# Fitting a minibinder to the strand edge and aromatic surface of takeout

Protein takeout from Thripinae presents a site with two chemical demands. An exposed β-strand edge offers backbone groups that need hydrogen-bond partners, while the surface beside it is rich in phenylalanine and largely nonpolar. A binder has to pair with the first and cover the second in a single pose.

Target sequence: MKGKYRVNGKVLVLPIQGEGDCELRLENATGLFDVNARYLKNGGEKYAEVTDFRVEFNTTRLRMRFDNLFNGNAELSTQMNKFLNDNWVDILQELKPGVLEAFGGAFKEIANRIFLKVPFDKLFLP

Starting minibinder, 68 residues: GLTARIEPGPRPGEIVIRITFDEEEESEEEKIAALYDPSYPPAARFFAAPALILGLNEVVVRIRFPEN

The predicted pose of the binder on its target:
Amino acid sequence: MKGKYRVNGKVLVLPIQGEGDCELRLENATGLFDVNARYLKNGGEKYAEVTDFRVEFNTTRLRMRFDNLFNGNAELSTQMNKFLNDNWVDILQELKPGVLEAFGGAFKEIANRIFLKVPFDKLFLP
Amino acid sequence: GLTARIEPGPRPGEIVIRITFDEEEESEEEKIAALYDPSYPPAARFFAAPALILGLNEVVVRIRFPEN
């Protein structure tokens, strides 16, 4: 997963600050999307509406790369990236709840833009 | 590519979708292209996108509808 990041705070009691490109990669990752929905009728058609979108996953390794940490200080950036990857279990534990909540909320919204426009039978049947 | 199946769940009113991405050395462009393959059910293609974004190798989607 590649993206943009902005951070100004602490990770595992160490200060971290930066903004730029990042890459997060999970190895051997398995997930569960636990979705609650309800049926709706509109115009004689049946639709699904997502009411909750919960994400869970497990992995054997998280690899991280954050560019431009500490305003581009190369030594501090390299050392912080090494620290994050060396301590990936604790980092994942710290980040995971917020990521899962944000992802679930975003994908609930995206799902509903589609599910409320495409009849249930066309969406879920081959 | 990917393997995707839609199944009835273990409880009434549940739908289960099982999605697995190939473990071959596929590029991200090839995985993204599979999302547009009409041979897969539309719901499976939809849920494959967030699984790909998260970097999951496998995902099980469990969709529950309350009875009323």

The binder lays its third strand along the target's edge and its second helix across the aromatic surface. Each step makes substitutions in the working design, the best so far, and is compared with it. All structures and effects here are computed by a structure prediction model, so real binding may differ.

## The helix on the aromatic surface

Step 1 makes Phe47→Trp/Pro50→Phe in the binder's helix. Phe47 sits among target Phe33, Val35, Phe53 and Phe115, and Pro50 meets target Phe33, Phe103 and Phe107. The predicted effect is negative. Trp47 keeps only target Phe53 and Phe115, while Phe50 trades target Phe103 for Phe53 and Ile110. Binder Ala43 also loses its backbone hydrogen bond to target Leu123. The added bulk may displace the helix, though neither substitution can be blamed alone.

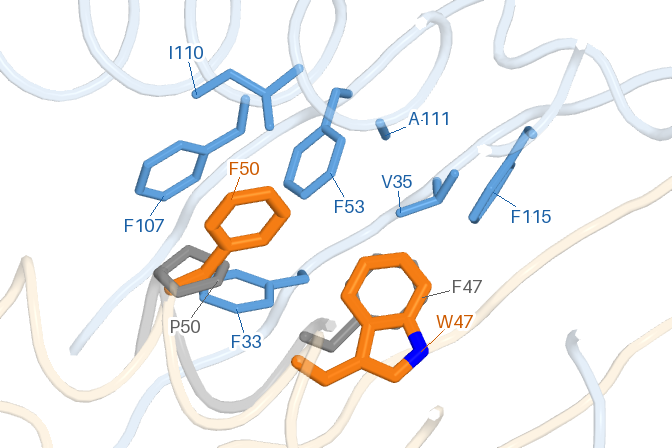
Phe47→Trp/Pro50→Phe near target Phe33, Phe53, Phe107 and Phe115, with old side chains gray, new ones orange and target residues blue. Dashes in these pictures mark polar contacts in a single prediction; the description keeps to bonds found in a majority of the models.

Step 2 tries Phe47→Gln/Leu54→Phe, replacing the same phenylalanine and a helix leucine that touches target Phe33 and Phe103. Here the predicted effect is strongly negative. Gln47 retains only target Phe53, and Phe54 only target Phe103. A polar amide is probably a poor replacement for a ring in such nonpolar surroundings, but Phe54 may share the cost. The starting sequence remains the working design.

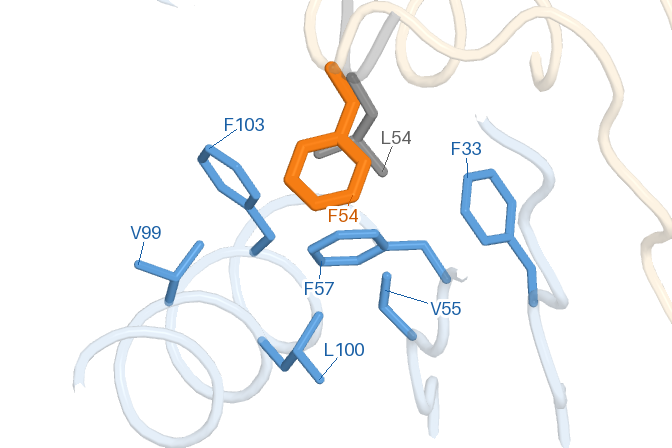
Leu54→Phe beside target Phe33, Phe57 and Phe103.

## The ends of the strand and helix

Step 3 is Asn57→Lys, in the binder loop leading into the third strand. The asparagine hydrogen-bonds to the backbone of target Asn28 and Ala29. The predicted effect is neutral, and the substitution is dropped, as all neutral ones are. Lysine gives up the side-chain bonds but keeps the backbone bond to target Ala29 and rests against Asn28 and Thr30, which may compensate.

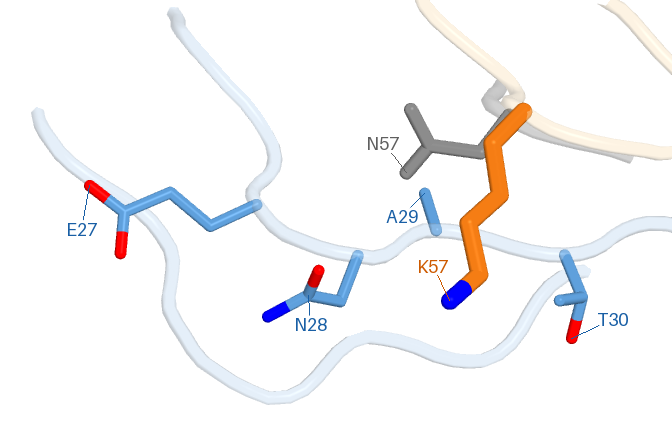
Asn57→Lys beside target Asn28, Ala29 and Thr30.

Step 4 combines Pro42→Ile/Pro66→Lys. Binder Pro42, early in the helix, touches target Leu123, and Pro66, at the end of the strand, only grazes target Ala37. This pair has a positive predicted effect and enters the working design. Ile42 now forms a backbone hydrogen bond with target Leu123, and Lys66 forms one with target Ala37. Binder Pro41 also settles against target Phe124 and Leu125. Proline has no backbone NH to donate, so restoring that group is a plausible reason, although the share of each substitution is unknown.

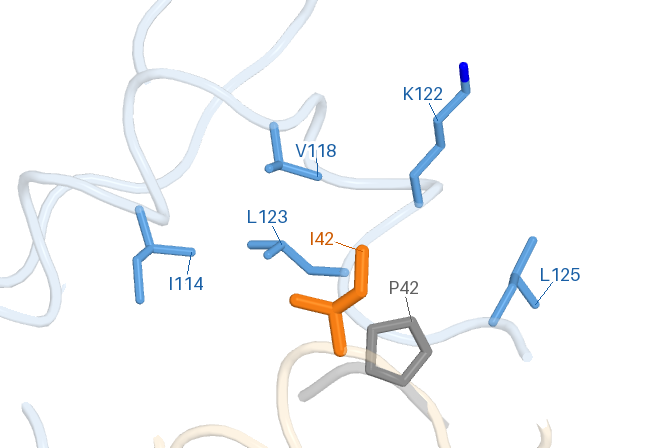
Pro42→Ile near target Val118, Lys122, Leu123 and Leu125.

## The middle of the helix

Step 5 makes Pro50→Leu alone, at the binder position facing target Phe33, Phe103 and Phe107. The predicted effect is positive, and Leu50 is carried forward. It touches target Phe33, Phe53 and Phe107, while binder Leu54 now reaches Phe107 too. Leucine suits these neighbors, but the gain may come mainly from removing a proline, which interrupts a helix's hydrogen bonding.

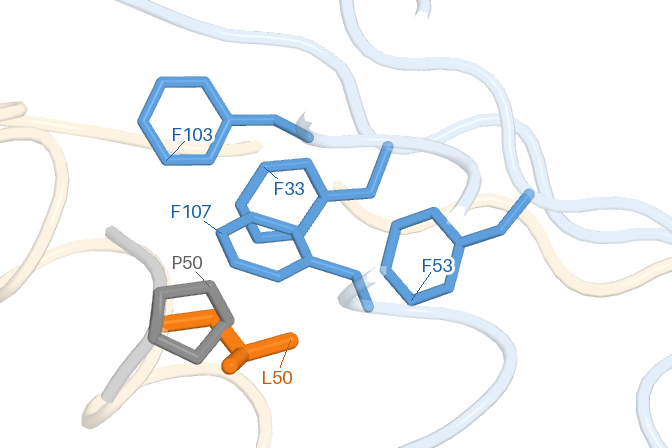
Pro50→Leu among target Phe33, Phe53, Phe103 and Phe107.

## The strand and its flanking loops

Step 6 pairs Asn57→Asp/Val60→Thr. Binder Asn57 bonds to the backbone of target Asn28 and Ala29, while Val60 pairs with target Gly31 and Phe33 and leans on Leu32. The predicted effect proves neutral. All these contacts persist, probably because each new side chain resembles the old one in shape.

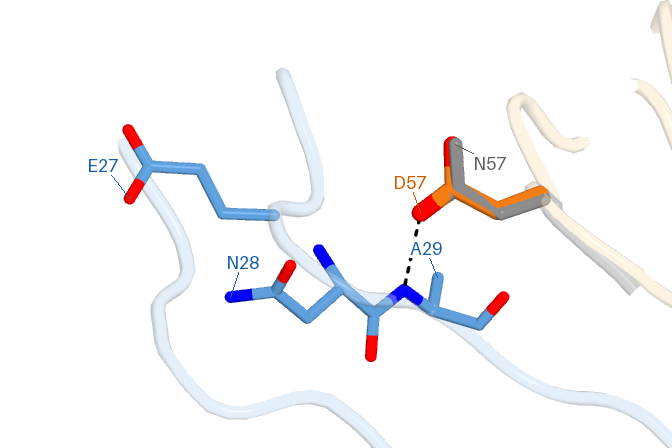
Asn57→Asp next to target Glu27, Asn28 and Ala29.

In step 7, Glu67→Asp shortens a residue in the binder's tail that has no lasting contact with the target. The predicted effect is negligible. Aspartate keeps the charge and likewise finds no partner.

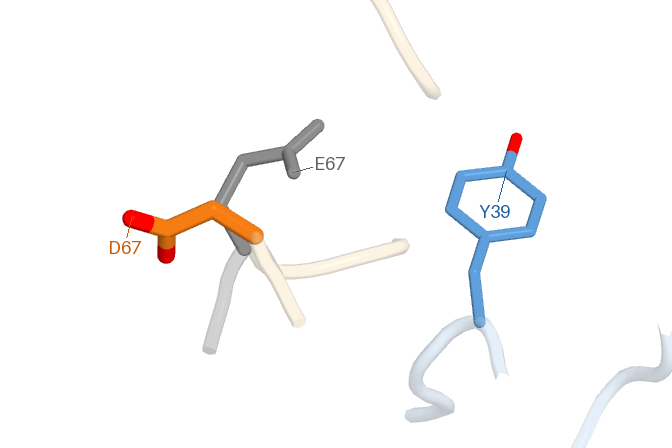
Glu67→Asp, with target Tyr39 nearby.

Step 8 isolates Asn57→Asp, at the binder's link to the backbone of target Asn28 and Ala29. Alone, it has a neutral predicted effect. The hydrogen bonds remain, consistent with either side chain accepting them from backbone NH groups. Elsewhere, a salt bridge from binder Arg64 to target Asp34, present at the start but missing from the working design, reappears.

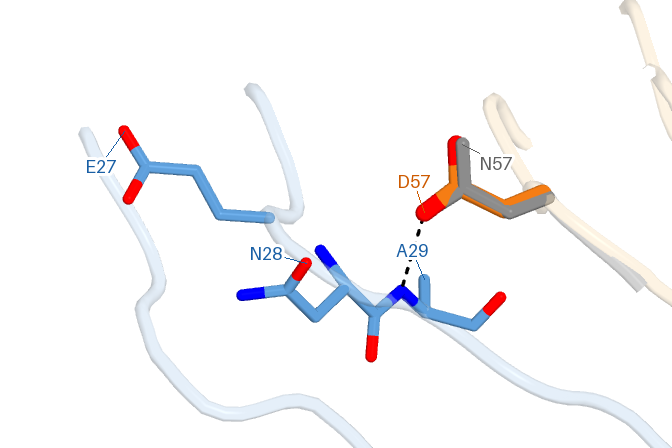
Asn57→Asp on its own, beside target Asn28 and Ala29.

## The helix face and the paired strand

Step 9, Leu50→Asp, puts a charge where the binder's leucine touches target Phe33, Phe53 and Phe107. The predicted effect is neutral. Asp50 loses target Phe53, while binder Ala51 gains Phe33 and binder Ile53 gains Phe107. These neighbors may make up for the leucine, but the contacts do not explain why the charge is tolerated.

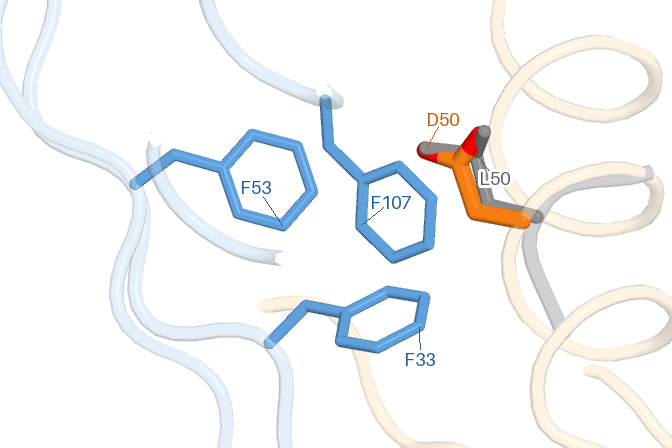
Leu50→Asp facing target Phe33, Phe53 and Phe107.

Step 10 takes Val60→Thr by itself, where the binder's strand bonds to target Gly31 and Phe33 and touches Leu32. The predicted effect is neither positive nor negative. Threonine keeps the same contacts, and its β-branched shape, like valine's, suits a strand.

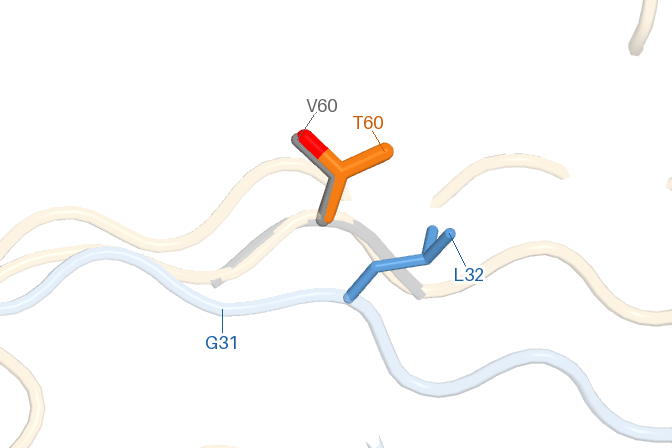
Val60→Thr alongside target Gly31 and Leu32.

## The loops and the supporting sheet

Step 11 makes Glu23→Pro/Asn57→Asp. Binder Glu23 lies in a loop without steady target contact, and Asn57 bonds to target Asn28 and Ala29. Together they give a neutral predicted effect. Asp57 again preserves the bonds, and Pro23 stays clear of the target, which probably makes it harmless.

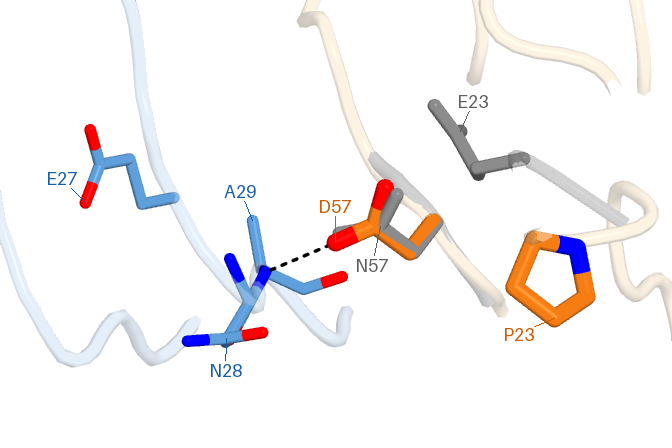
Glu23→Pro/Asn57→Asp, with target Glu27, Asn28 and Ala29 drawn.

Step 12 introduces Pro38→Glu in the binder loop before the helix, where the proline just brushes target Pro126. No appreciable effect is predicted. Glutamate is equally remote, so removing this proline appears to offer the interface nothing.

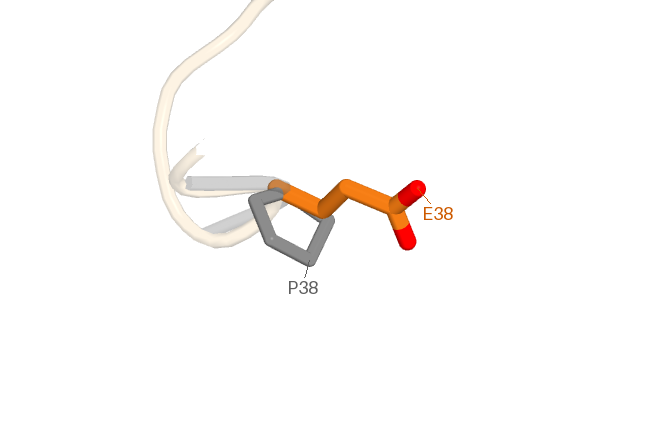
Pro38→Glu, with no target residue close enough to draw.

Step 13 is Ile17→Ala on the binder's second strand, at the fringe of target Phe124. The predicted effect comes out neutral. Alanine loses the faint contact, which presumably contributed little, and binder Arg64 again bridges to target Asp34.

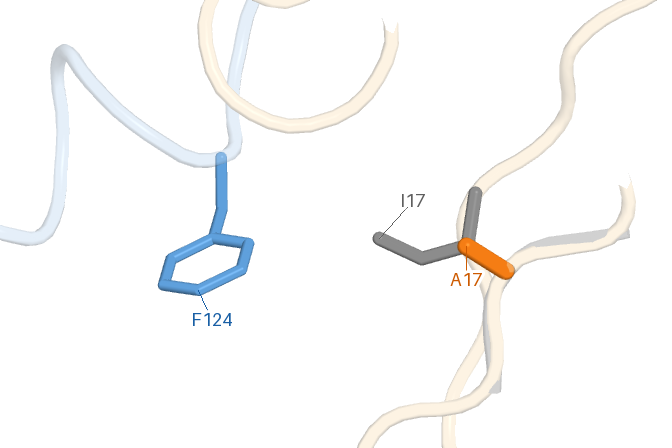
Ile17→Ala near target Phe124.

## The aromatic surface and the periphery

In step 14, Leu50→Gly removes the binder side chain that meets target Phe33, Phe53 and Phe107. The predicted effect is neutral. Glycine scarcely reaches target Phe33 and Phe107, although binder Phe46 picks up Phe53. This supports the inference that losing proline mattered more in step 5 than gaining leucine.

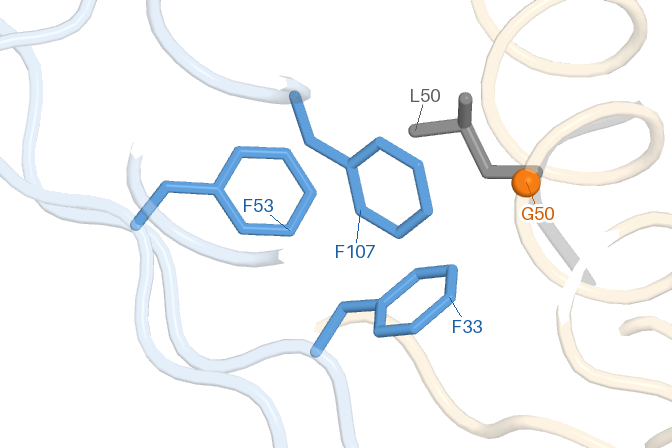
Leu50→Gly opposite target Phe33, Phe53 and Phe107.

Step 15 makes Leu2→Met/Ser27→Thr, in the binder's first strand and a loop, neither steadily touching the target. Their predicted effect is negligible. Both replacements are conservative and remain outside the interface.

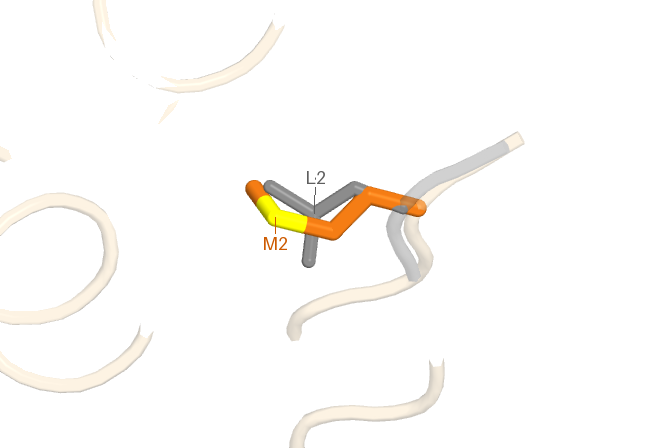
Leu2→Met, with no target residue near enough to show.

Step 16, Leu56→Phe, enlarges a binder loop residue lying against target Ala29, Gly31 and Phe33. This yields a neutral predicted effect. The ring leaves target Ala29 but adds Leu26, Val55 and Phe57. Binder Arg64 bridges to target Asp34, yet also approaches the like-charged target Arg54. There seems to be room for a ring here, but broader contact brings no evident reward.

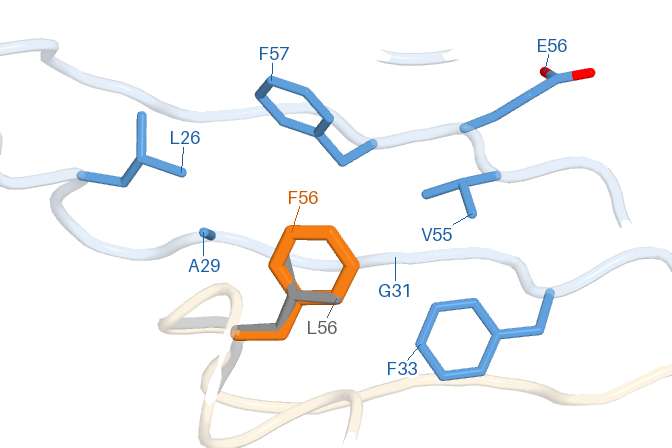
Leu56→Phe among target Leu26, Gly31, Phe33, Val55 and Phe57.

Step 17 tries Leu50→Ala, trimming the binder side chain that faces target Phe33, Phe53 and Phe107. The predicted effect is again neutral. Alanine keeps target Phe33 and Phe107, and binder Phe46 extends to Phe53 and Phe107, perhaps covering for the smaller residue.

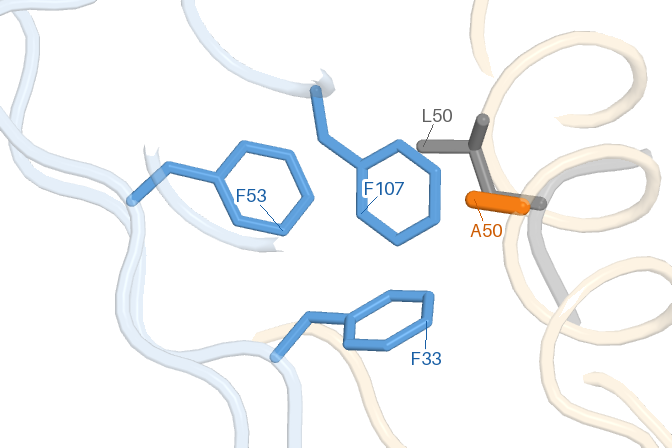
Leu50→Ala against target Phe33, Phe53 and Phe107.

## The strand's outer face and the nonpolar core

Step 18 makes Arg64→Met. In the working design, this binder arginine forms backbone hydrogen bonds with target Val35 and Ala37. Removing its charge has a neutral predicted effect. Methionine keeps those bonds, suggesting that the intermittent salt bridge to target Asp34 is dispensable.

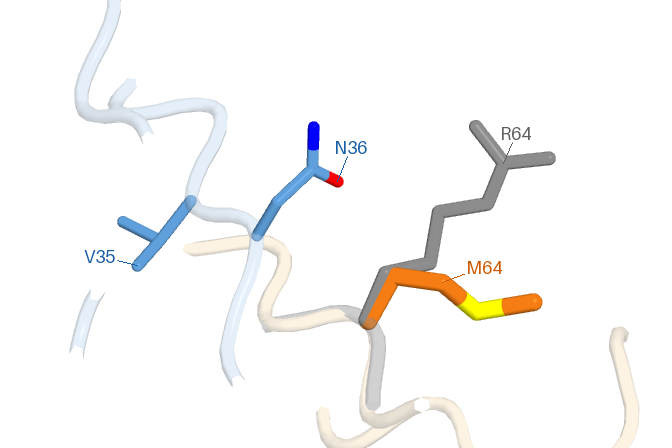
Arg64→Met beside target Val35 and Asn36.

Step 19 combines Ile17→Phe/Leu50→Ser. Binder Ile17 skims target Phe124, and Leu50 contacts target Phe33, Phe53 and Phe107. The predicted effect is negative, so the pair is discarded. Phe17 rests on target Phe124 and Ser50 keeps Phe33 and Phe107, but binder Phe47 loses Phe33. Since position 50 tolerates other small or polar residues, crowding by Phe17 is a reasonable suspect, though it is not tested alone.

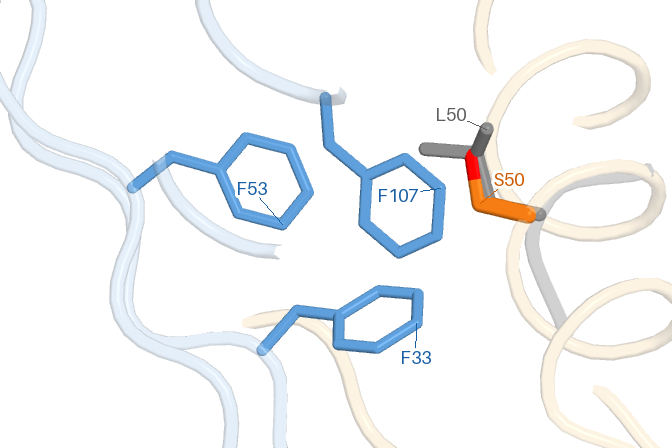
Leu50→Ser near target Phe33, Phe53 and Phe107.

## The whole interface

The best design is the one from step 5, carrying Pro42→Ile/Pro50→Leu/Pro66→Lys. Its predicted effect relative to the start is positive, and its interface is modelled with confidence.

Final sequence: GLTARIEPGPRPGEIVIRITFDEEEESEEEKIAALYDPSYPIAARFFAALALILGLNEVVVRIRFKEN

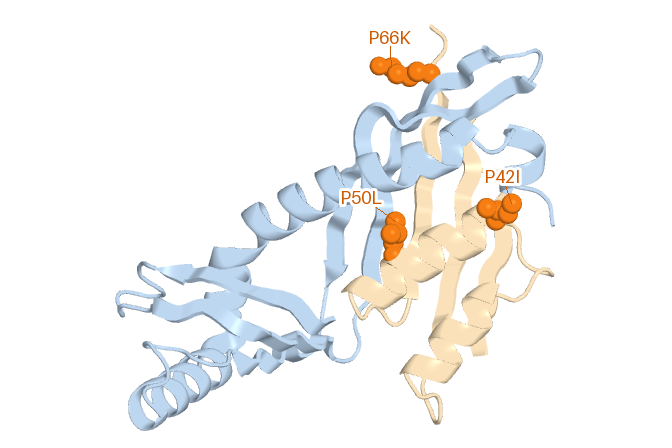
The final complex, with the target pale blue, the binder pale orange and the side chains that differ from the start as orange spheres.

The predictions favor continuous backbone pairing from binder Asn57 to Lys66, along the target edge from Ala29 to Ala37. Side chains there have some latitude: position 57 accepts Asp or Lys, 60 accepts Thr, and 64 needs no charge.

Beside the strand, the favored designs keep nonpolar side chains on the target's aromatic surface. Binder Phe46 covers target Ile110, Ala111, Ile114 and Phe115, Phe47 sits among Phe33, Val35, Phe53 and Phe115, and Leu54 meets Phe33, Phe103 and Phe107. Binder Ile15, Ala43, Ile63 and Phe65 cover the region around target Phe120 and Phe124, although these positions and Phe46 are untested. Position 56 takes Leu or Phe, and position 50 takes Leu, Ala, Gly or even Asp.

The predictions argue against proline at binder position 50 and against keeping the prolines at both 42 and 66, where other residues can hydrogen-bond to the target's backbone. They also counsel against replacing Phe47 or adding aromatic bulk at 17, 50 or 54, with the caution that this evidence comes only from paired substitutions.